# A nanobody against a fungal But2 domain

The surface this nanobody covered was a stretch of beta strands and adjoining loops, where aromatic and aliphatic side chains lay among polar ones. It belonged to a ubiquitin 3 binding protein But2 C-terminal domain-containing protein from Sordariomycetes.

Target sequence: MLFKSVFCVAAAATSAMAAPTVLDRAVCTANKPIDTFASWANNTNSLGSVSGDDKTMGSISVSGTTLSLTTKTTSYFYENLPCEDLAAASSGFTDISFKLSGPAQSSFLLEIQTKANCNATAHSSVFHNVTVPAGTALSQVTVPLSDFTGANLAVATSLTFSTFNKTGDYKLSDLQLVCKK

Starting nanobody: QVQLVESGGGLVQAGGSLRLSCAASRRHVPLLIIAWFRQAPGKEREFVAKINWLDGSTTYGDSVKGRFTISRDKGKNTVYLQMDSLKPEDTAVYYCAARPYISDDTSEGAFDYWGQGTQVTVSS

Here is the predicted structure of the unmutated complex.
Amino acid sequence: MLFKSVFCVAAAATSAMAAPTVLDRAVCTANKPIDTFASWANNTNSLGSVSGDDKTMGSISVSGTTLSLTTKTTSYFYENLPCEDLAAASSGFTDISFKLSGPAQSSFLLEIQTKANCNATAHSSVFHNVTVPAGTALSQVTVPLSDFTGANLAVATSLTFSTFNKTGDYKLSDLQLVCKK
Amino acid sequence: QVQLVESGGGLVQAGGSLRLSCAASRRHVPLLIIAWFRQAPGKEREFVAKINWLDGSTTYGDSVKGRFTISRDKGKNTVYLQMDSLKPEDTAVYYCAARPYISDDTSEGAFDYWGQGTQVTVSS
């Protein structure tokens, strides 16, 4: 076993090697946490960016690394992203994944916000509906980044979980970017 | 947090046309239903039109069907109300309103965010 390696690396692997173009990509080598929820009480996610619910939840708390929330009709929570590159060709990330439970036959919207570039002030939004898996145990949900059709994924600035069609209790854990090699 | 800014109001002759704009700004609150209401002097606020931001579907109040058209420009985060065949009874302050969930409820109380309004006056 010979690696050591690296590999959410953005770059033109620097072509100092005159190598095949594959080595020029700065792509991920492992999944990347967006939020383990460990610092939720400090409004900070695993990327070092702000997270919170703007007090829109009936309740929201963390036990271990599981976020537990009770929703109202207007509830949301969000995860800011630090102008994150989520485009598959440059980043290697292909999906957002998390574990999820909630009321039977429930759903919510996952929104990604992006900008034209990191210095722009205006955000654009694309929404994706998430169906909550049946049952009371946390089950893995995987949302392909390509389902955010038309989003400028190279410049992602937030994820927002909103529009819970059933008021009730939901749990989330292990929110991460999925690396495909 | 949420700001809705109406523009395009003014004075217009009966039979004329006017287009209102509602520029929406927000950070995290999803604005999924955006609507126009109007209030004539001495009257309650009346529902005019709404649009579903996601699929573009629309609903109109009975008094404006066939004359008014609500539309959206996702790139500009803006909703429009095209008002044609205007009548003196369309004279009112027009308000943009929004909410962060999808439902068919058109009552004033179902909307969480409101603009300051723009005056439309239709002269005979």
């Amino acid at each position: 076993m010979l690696f050591k390696s690296v590999f959410c690396v953005a770059a033109a692997a620097t072509s100092a090697m005159a190598a095949p173009t594959v080595l020029d990509r700065a792509v991920c080598t492992a999944n990347k946490p967006i939020d383990t929820f460990a610092s939720w009480a400090n409004n900070t996610n695993s990327l070092g960016s702000v997270s919170g619910d703007d007090k829109t939840m009936g309740s929201i708390s963390v036990s271990g690394t599981t976020l537990s929330l009770t929703t109202k009709t207007t509830s949301y929570f969000y995860e800011n992203l630090p102008c994150e590159d989520l485009a598959a060709a440059s980043s290697g990330f292909t999906d957002i994944s998390f574990k999820l439970s909630g009321p039977a036959q429930s759903s919510f919207l996952l929104e990604i916000q992006t900008k034209a570039n990191c210095n722009a002030t205006a955000h654009s939004s694309v929404f994706h509906n998430v169906t909550v898996p049946a049952g009371t145990a946390l089950s893995q949900v995987t949302v392909p980044l390509s389902d955010f059709t038309g989003a400028n994924l190279a410049v992602a600035t937030s994820l927002t979980f909103s529009t819970f069609n059933k008021t009730g209790d939901y749990k989330l854990s292990d929110l991460q970017l999925v690396c495909k090699k | 947090q949420v700001q809705l800014v109406e523009s395009g109001g003014g004075l217009v002759q009966a039979g004329g046309s006017l287009r209102l704009s509602c520029a929406a700004s927000r950070r995290h609150v999803p604005l999924l239903i955006i609507a126009w209401f109007r209030q004539a002097p001495g009257k309650e606020r009346e529902f005019v039109a709404k649009i579903n931001w996601l699929d573009g579907s629309t609903t109109y109040g009975d008094s404006v069907k066939g004359r008014f058209t609500i539309s959206r420009d996702k790139g500009k985060n803006t909703v429009y109300l095209q008002m044609d065949s205007l009548k003196p009874e369309d004279t009112a302050v027009y308000y943009c309103a929004a909410r962060p969930y999808i439902s068919d409820d058109t009552s004033e109380g179902a909307f969480d965010y409101w603009g300051q309004g723009t005056q439309v006056t239709v002269s005979s």

The structures and binding effects we will discuss were all predicted by a model, and none is an experimental finding. Numbering runs sequentially along each chain, with no antibody scheme.

At the start, the binder's CDR1 loop reached from target Glu111, Gln113 and Ser125 to Tyr76, Tyr78 and Phe127. CDR2 met target Leu109 and Phe127, and CDR3 met Thr73, Thr74 and Thr163. Each mutant was made from the running best and compared with it.

## 1. R27Q

We begin in CDR1 with R27Q, which looked like a wash in silico. The binder's Arg27 had hydrogen-bonded to target Gln113, Ser158 and the Thr157 backbone, and rested against His123. The shorter, neutral glutamine kept only a backbone hydrogen bond to Gln113, suggesting that the arginine side chain contributed less than its contacts implied. The starting design remained the running best.

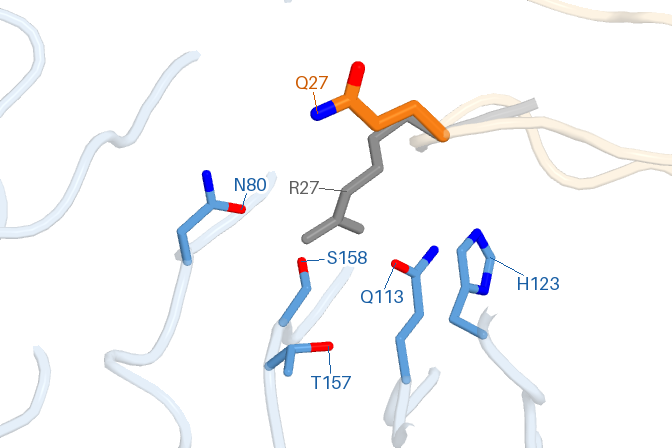
R27Q near target Gln113, His123 and Ser158, with the old side chain gray, the new one orange and target residues blue. Here and below, any dashes link polar atoms that lie close in one sampled model; some don't hold up in repeat predictions, and the text doesn't count them.

## 2. P30I

With P30I, the binder was predicted to hold the target far less firmly. Pro30, in CDR1, had nestled against target Phe127 and Ser162, while isoleucine reached only Phe127. Binder Leu32 also lost Phe127, and Arg27 lost its His123 contact and side-chain bond to Gln113. Proline restricts the backbone, so replacing it may have unsettled the surrounding loop.

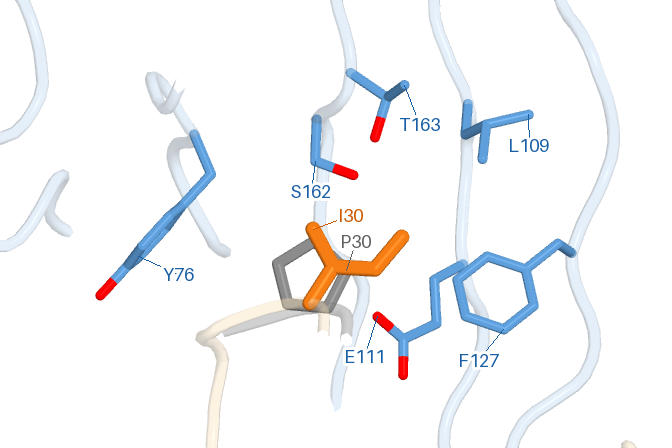
P30I with target Leu109, Phe127 and Ser162.

## 3. R27Y

R27Y was likely a setback. Tyrosine still leaned on target His123, but all of the binder's hydrogen bonds from this position disappeared, including the backbone bond to Gln113 that glutamine had preserved. A stiff, bulky ring may have fitted poorly on this polar patch.

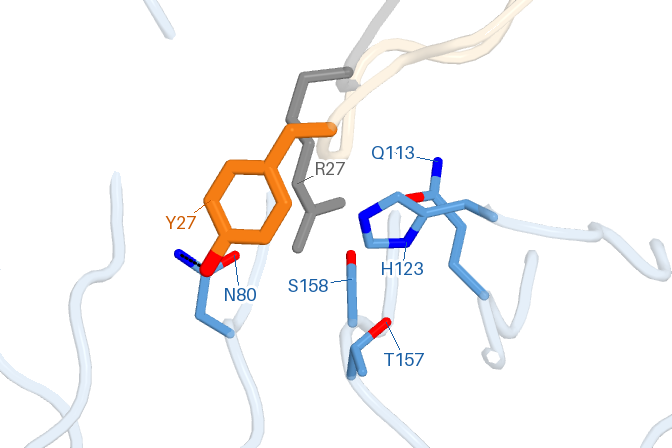
R27Y with target Gln113, His123 and Ser158.

## 4. H28Y

Checked in silico, H28Y looked like a major downgrade. The binder's His28, also in CDR1, had lain against target Tyr76 and Tyr78 and hydrogen-bonded to Asn80. Tyrosine kept Tyr78 and the Asn80 bond but lost Tyr76, while neighboring Arg27 gave up His123 and its side-chain bond to Gln113. The larger ring probably could not settle where histidine had.

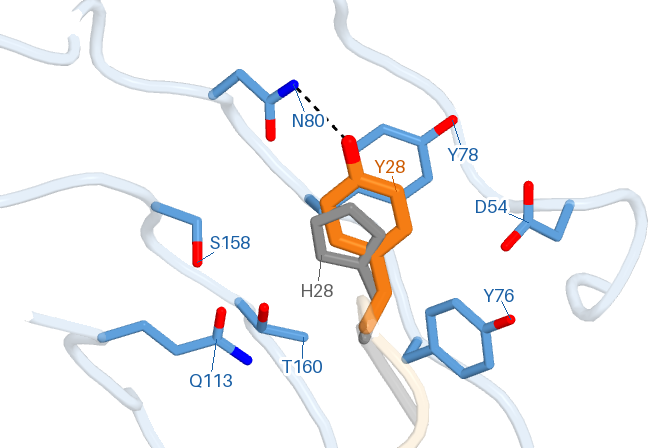
H28Y with target Tyr76, Tyr78 and Asn80.

## 5. H28K

With H28K, the modelled hold on the target was much weaker. The model could not place this mutant reliably, so we have no new contacts to interpret. Lysine's flexible, charged chain was plausibly a poor substitute for a flat ring beside target Tyr76 and Tyr78.

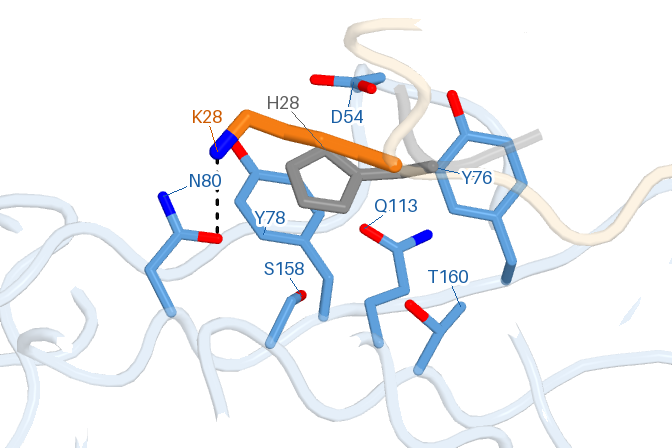
H28K with target Tyr76, Tyr78 and Asn80.

## 6. L32S

L32S, further along CDR1, was likely a step backward. The binder's Leu32 had touched target Leu109, Phe127 and Thr163, and serine exchanged that packing for a hydrogen bond to Thr163. Binder Pro30 also traded Phe127 for Tyr76. A small polar group apparently could not make up for uncovering a hydrophobic patch.

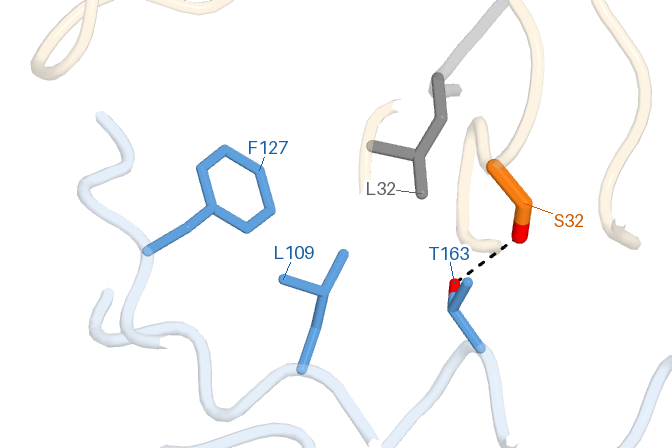
L32S with target Leu109, Phe127 and Thr163.

## 7. R27I

In silico, R27I looked like a downgrade. Isoleucine retained only the backbone bond to target Gln113, as glutamine had, but this time binder His28 lost its hydrogen bond to Asn80. Together with tyrosine, this suggested that bulky, largely nonpolar groups were awkward at position 27.

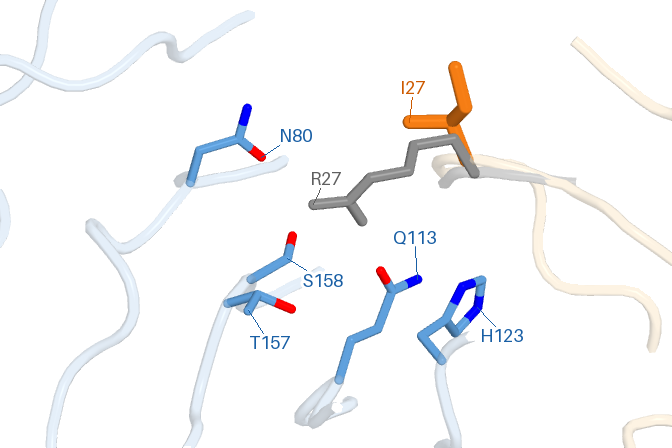
R27I with target Asn80, Gln113 and His123.

## 8. D112Q

With D112Q, in CDR3, the binder was expected to hold on about as firmly as before. Its Asp112 had only grazed target Thr74, and glutamine made no lasting contact, so the charge here seemed to matter little.

Elsewhere, binder Arg27 lost His123 and its side-chain bond to Gln113, and His28 lost its bond to Asn80. That should make us cautious about blaming those same losses for earlier setbacks. The running best did not change.

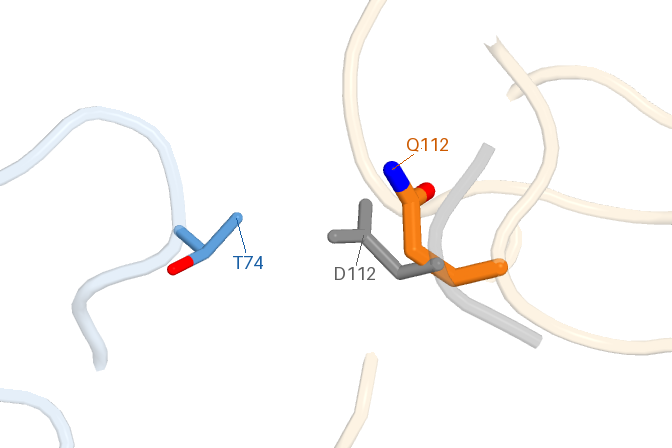
D112Q with target Thr74.

## 9. H28M

H28M was likely a severe setback. No dependable binding arrangement emerged to compare with histidine's contacts at target Tyr76, Tyr78 and Asn80. Methionine is uncharged and often packs well against aromatic rings, so hydrophobicity alone seemed insufficient at this binder position.

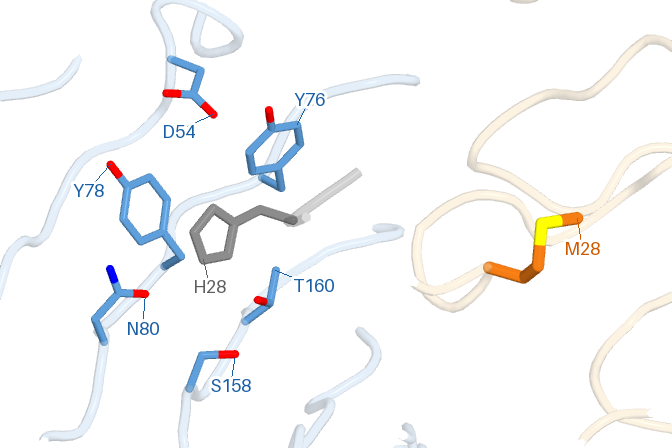
H28M laid onto the earlier design's pose, with target Tyr76, Tyr78 and Asn80.

## 10. H28R

H28R looked like a steep downgrade when checked in silico, and the binder's placement was again uncertain. Arginine offers a flat group that can stack and donate hydrogen bonds, but carries it on a long, charged arm. It may have overshot the site histidine occupied by target Tyr76 and Tyr78.

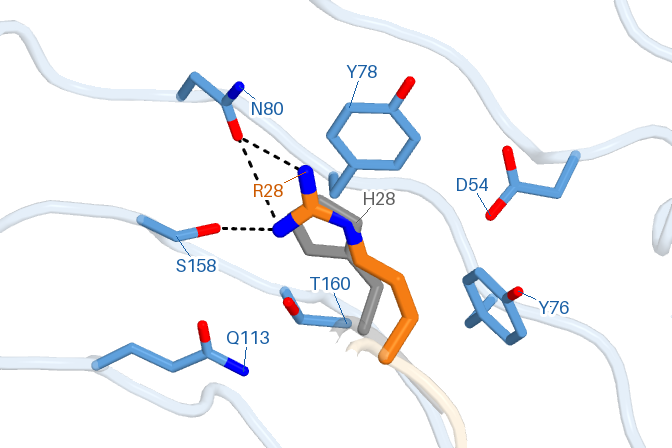
H28R with target Tyr76, Tyr78 and Asn80.

## 11. L32F

With L32F, the predicted grip loosened. Phenylalanine touched the same target residues as leucine, Leu109, Phe127 and Thr163, but its neighbors rearranged. Binder Pro30 lost Phe127, Arg27 lost His123 and its side-chain bond to Gln113, and Arg26 picked up His123. With serine apparently too small and polar, phenylalanine may have been too bulky to share Phe127 with the proline.

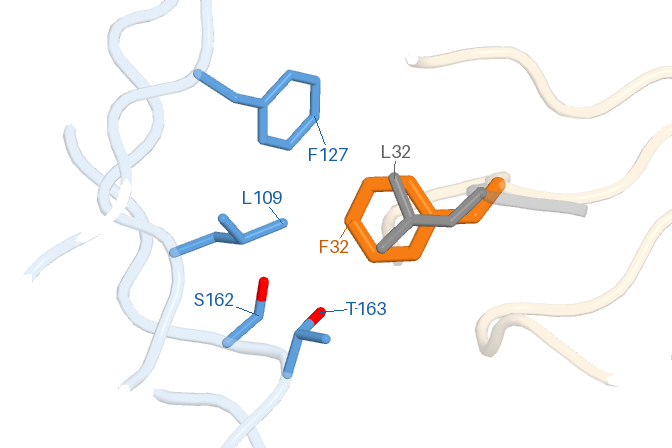
L32F with target Leu109, Phe127 and Thr163.

## 12. P30D

P30D was likely a large setback. Where binder Pro30 had sat against target Phe127 and Ser162, the aspartate mutant yielded no trustworthy pose. Like isoleucine, aspartate removed proline's backbone constraint, and it may also have brought a negative charge close to Phe127 and the acidic Glu111.

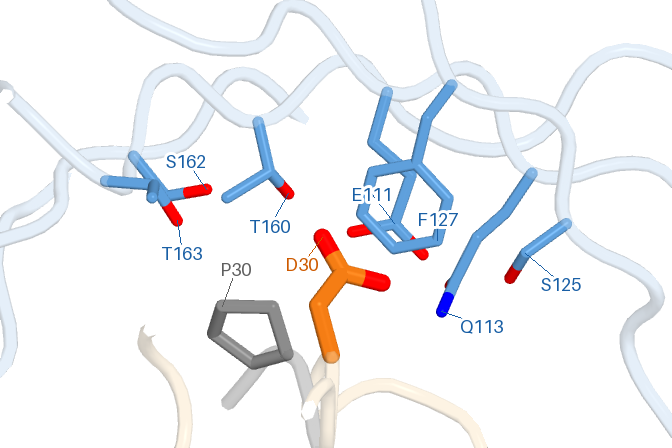
P30D laid onto the earlier design's pose, with target Glu111, Phe127 and Ser162.

## 13. H28V

The in silico check made H28V a heavy downgrade, with the binding geometry unresolved. Valine has neither a ring to lay against target Tyr76 and Tyr78 nor a polar group for Asn80. Larger, longer and now smaller replacements had all fared badly, pointing to a need for histidine's particular shape and polarity.

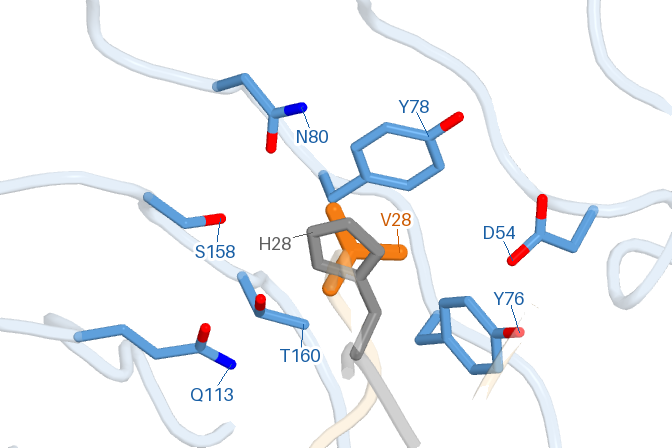
H28V with target Tyr76, Tyr78 and Asn80.

## 14. R27G

With R27G, the binder held the target about as firmly in the model. Glycine has no side chain, yet kept the backbone bond to target Gln113. Binder His28 gained a hydrogen bond to Thr160 and Trp53 reached Phe127, while Tyr101 left Thr73 and Thr74. Those shifts may have offset one another, but the arginine side chain again seemed dispensable. The starting design was still the running best.

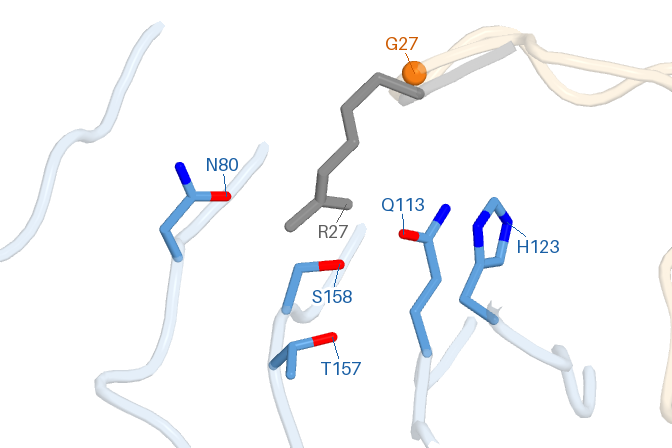
R27G with target Gln113, His123 and Ser158.

## 15. V29A

V29A was likely an improvement. The binder's Val29, in CDR1, had rested on target Tyr76, and alanine did so too. Nothing new formed, and Arg27 lost His123 and its side-chain bond to Gln113, so the contacts did not explain the gain. Perhaps a lone methyl group let the loop sit more comfortably against the ring. This mutant became the running best.

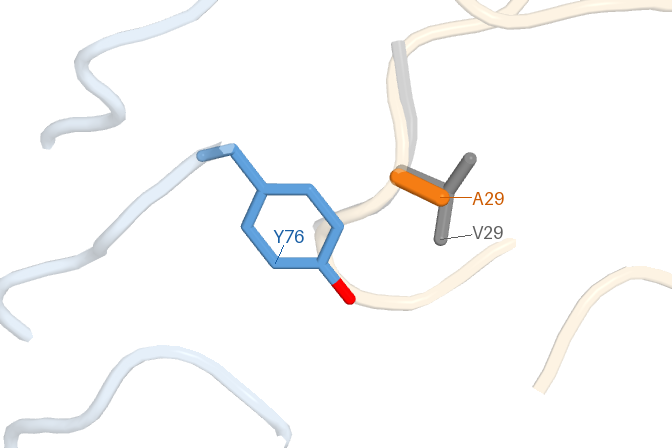
V29A with target Tyr76.

## 16. L54F

Checked in silico on top of V29A, L54F looked like a substantial downgrade. In the running best, the binder's CDR2 residue Leu54 touched target Phe127. Phenylalanine kept that contact, and binder Pro30 gained one with Tyr76, which left the loss unexplained. Crowding around Phe127 was one possibility. Leucine stayed.

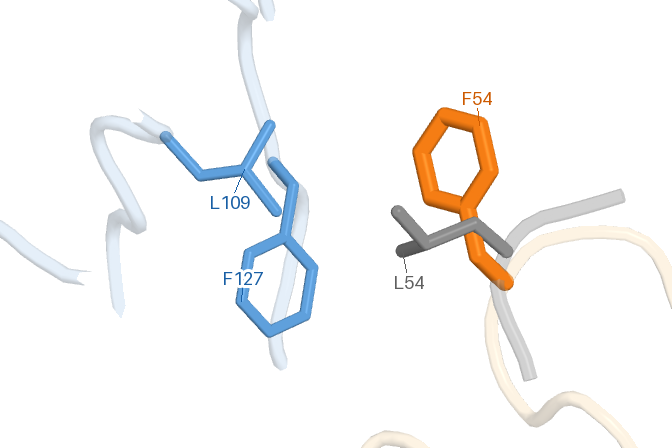
L54F with target Leu109 and Phe127.

## 17. L32I

With L32I added to V29A, the binder was predicted to hold the target more firmly. Its Leu32 had by then been touching target Phe127 and Thr163. Isoleucine kept only Phe127, and binder Tyr101 lost Thr74, so extra contacts could not account for the result. Unlike serine or phenylalanine, isoleucine preserves leucine's size and hydrophobicity, and its different branching may have fitted better. The mutation was carried forward.

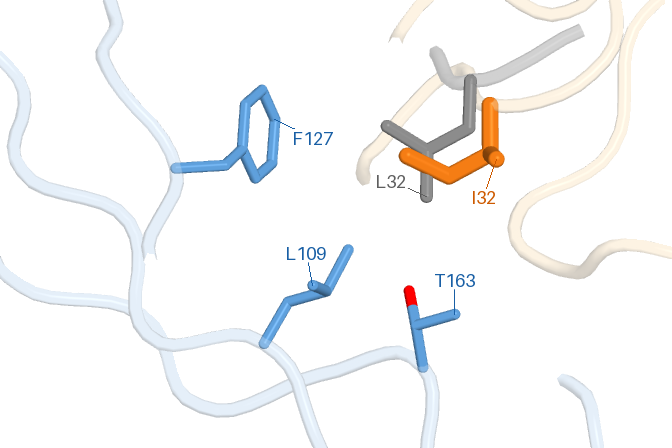
L32I with target Leu109, Phe127 and Thr163.

## What this target wants from a binder

The best design overall was V29A/L32I, predicted to bind far better than the start, with a confidently modelled interface.

Final nanobody: QVQLVESGGGLVQAGGSLRLSCAASRRHAPLIIIAWFRQAPGKEREFVAKINWLDGSTTYGDSVKGRFTISRDKGKNTVYLQMDSLKPEDTAVYYCAARPYISDDTSEGAFDYWGQGTQVTVSS

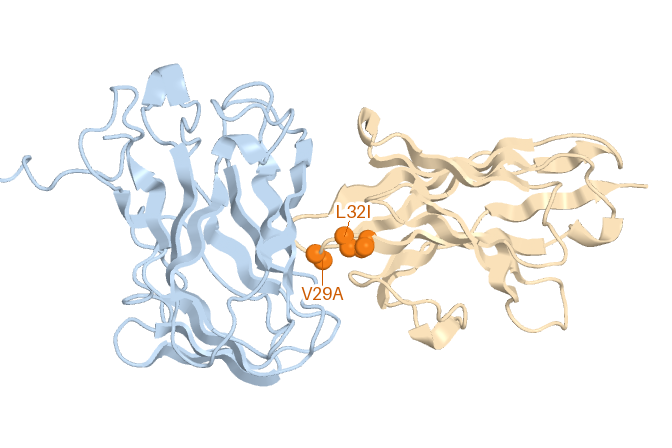
The whole final complex, with the target pale blue, the binder pale orange and the side chains changed by V29A/L32I as orange spheres.

So what did the predictions favor? Above all, they favored a closely fitting CDR1, with binder His28 against target Tyr76 and Tyr78, and Pro30 against Phe127 and Ser162. Every replacement tried at either position was very costly. Between them, a small alanine at 29 suited target Tyr76 better than valine. Around target Phe127 and Leu109, the preference was for medium aliphatic side chains, with isoleucine at binder position 32 and leucine at 54.

Position 27 bonded to target Gln113 through its backbone and accepted arginine, glutamine or glycine, while position 112 accepted aspartate or glutamine. Other binder contacts were present but never tested by mutation. Arg26 formed a salt bridge with target Glu111 and a hydrogen bond to Ser125, framework Gln1 bonded to Tyr76, Pro100 met Thr74 and Thr163, and Tyr101 touched Thr73.

The predictions argued against bulky nonpolar groups at 27, a small polar one at 32, and phenylalanine at 32 or 54. On this surface, the modelled gains came from modest changes in side-chain size and shape.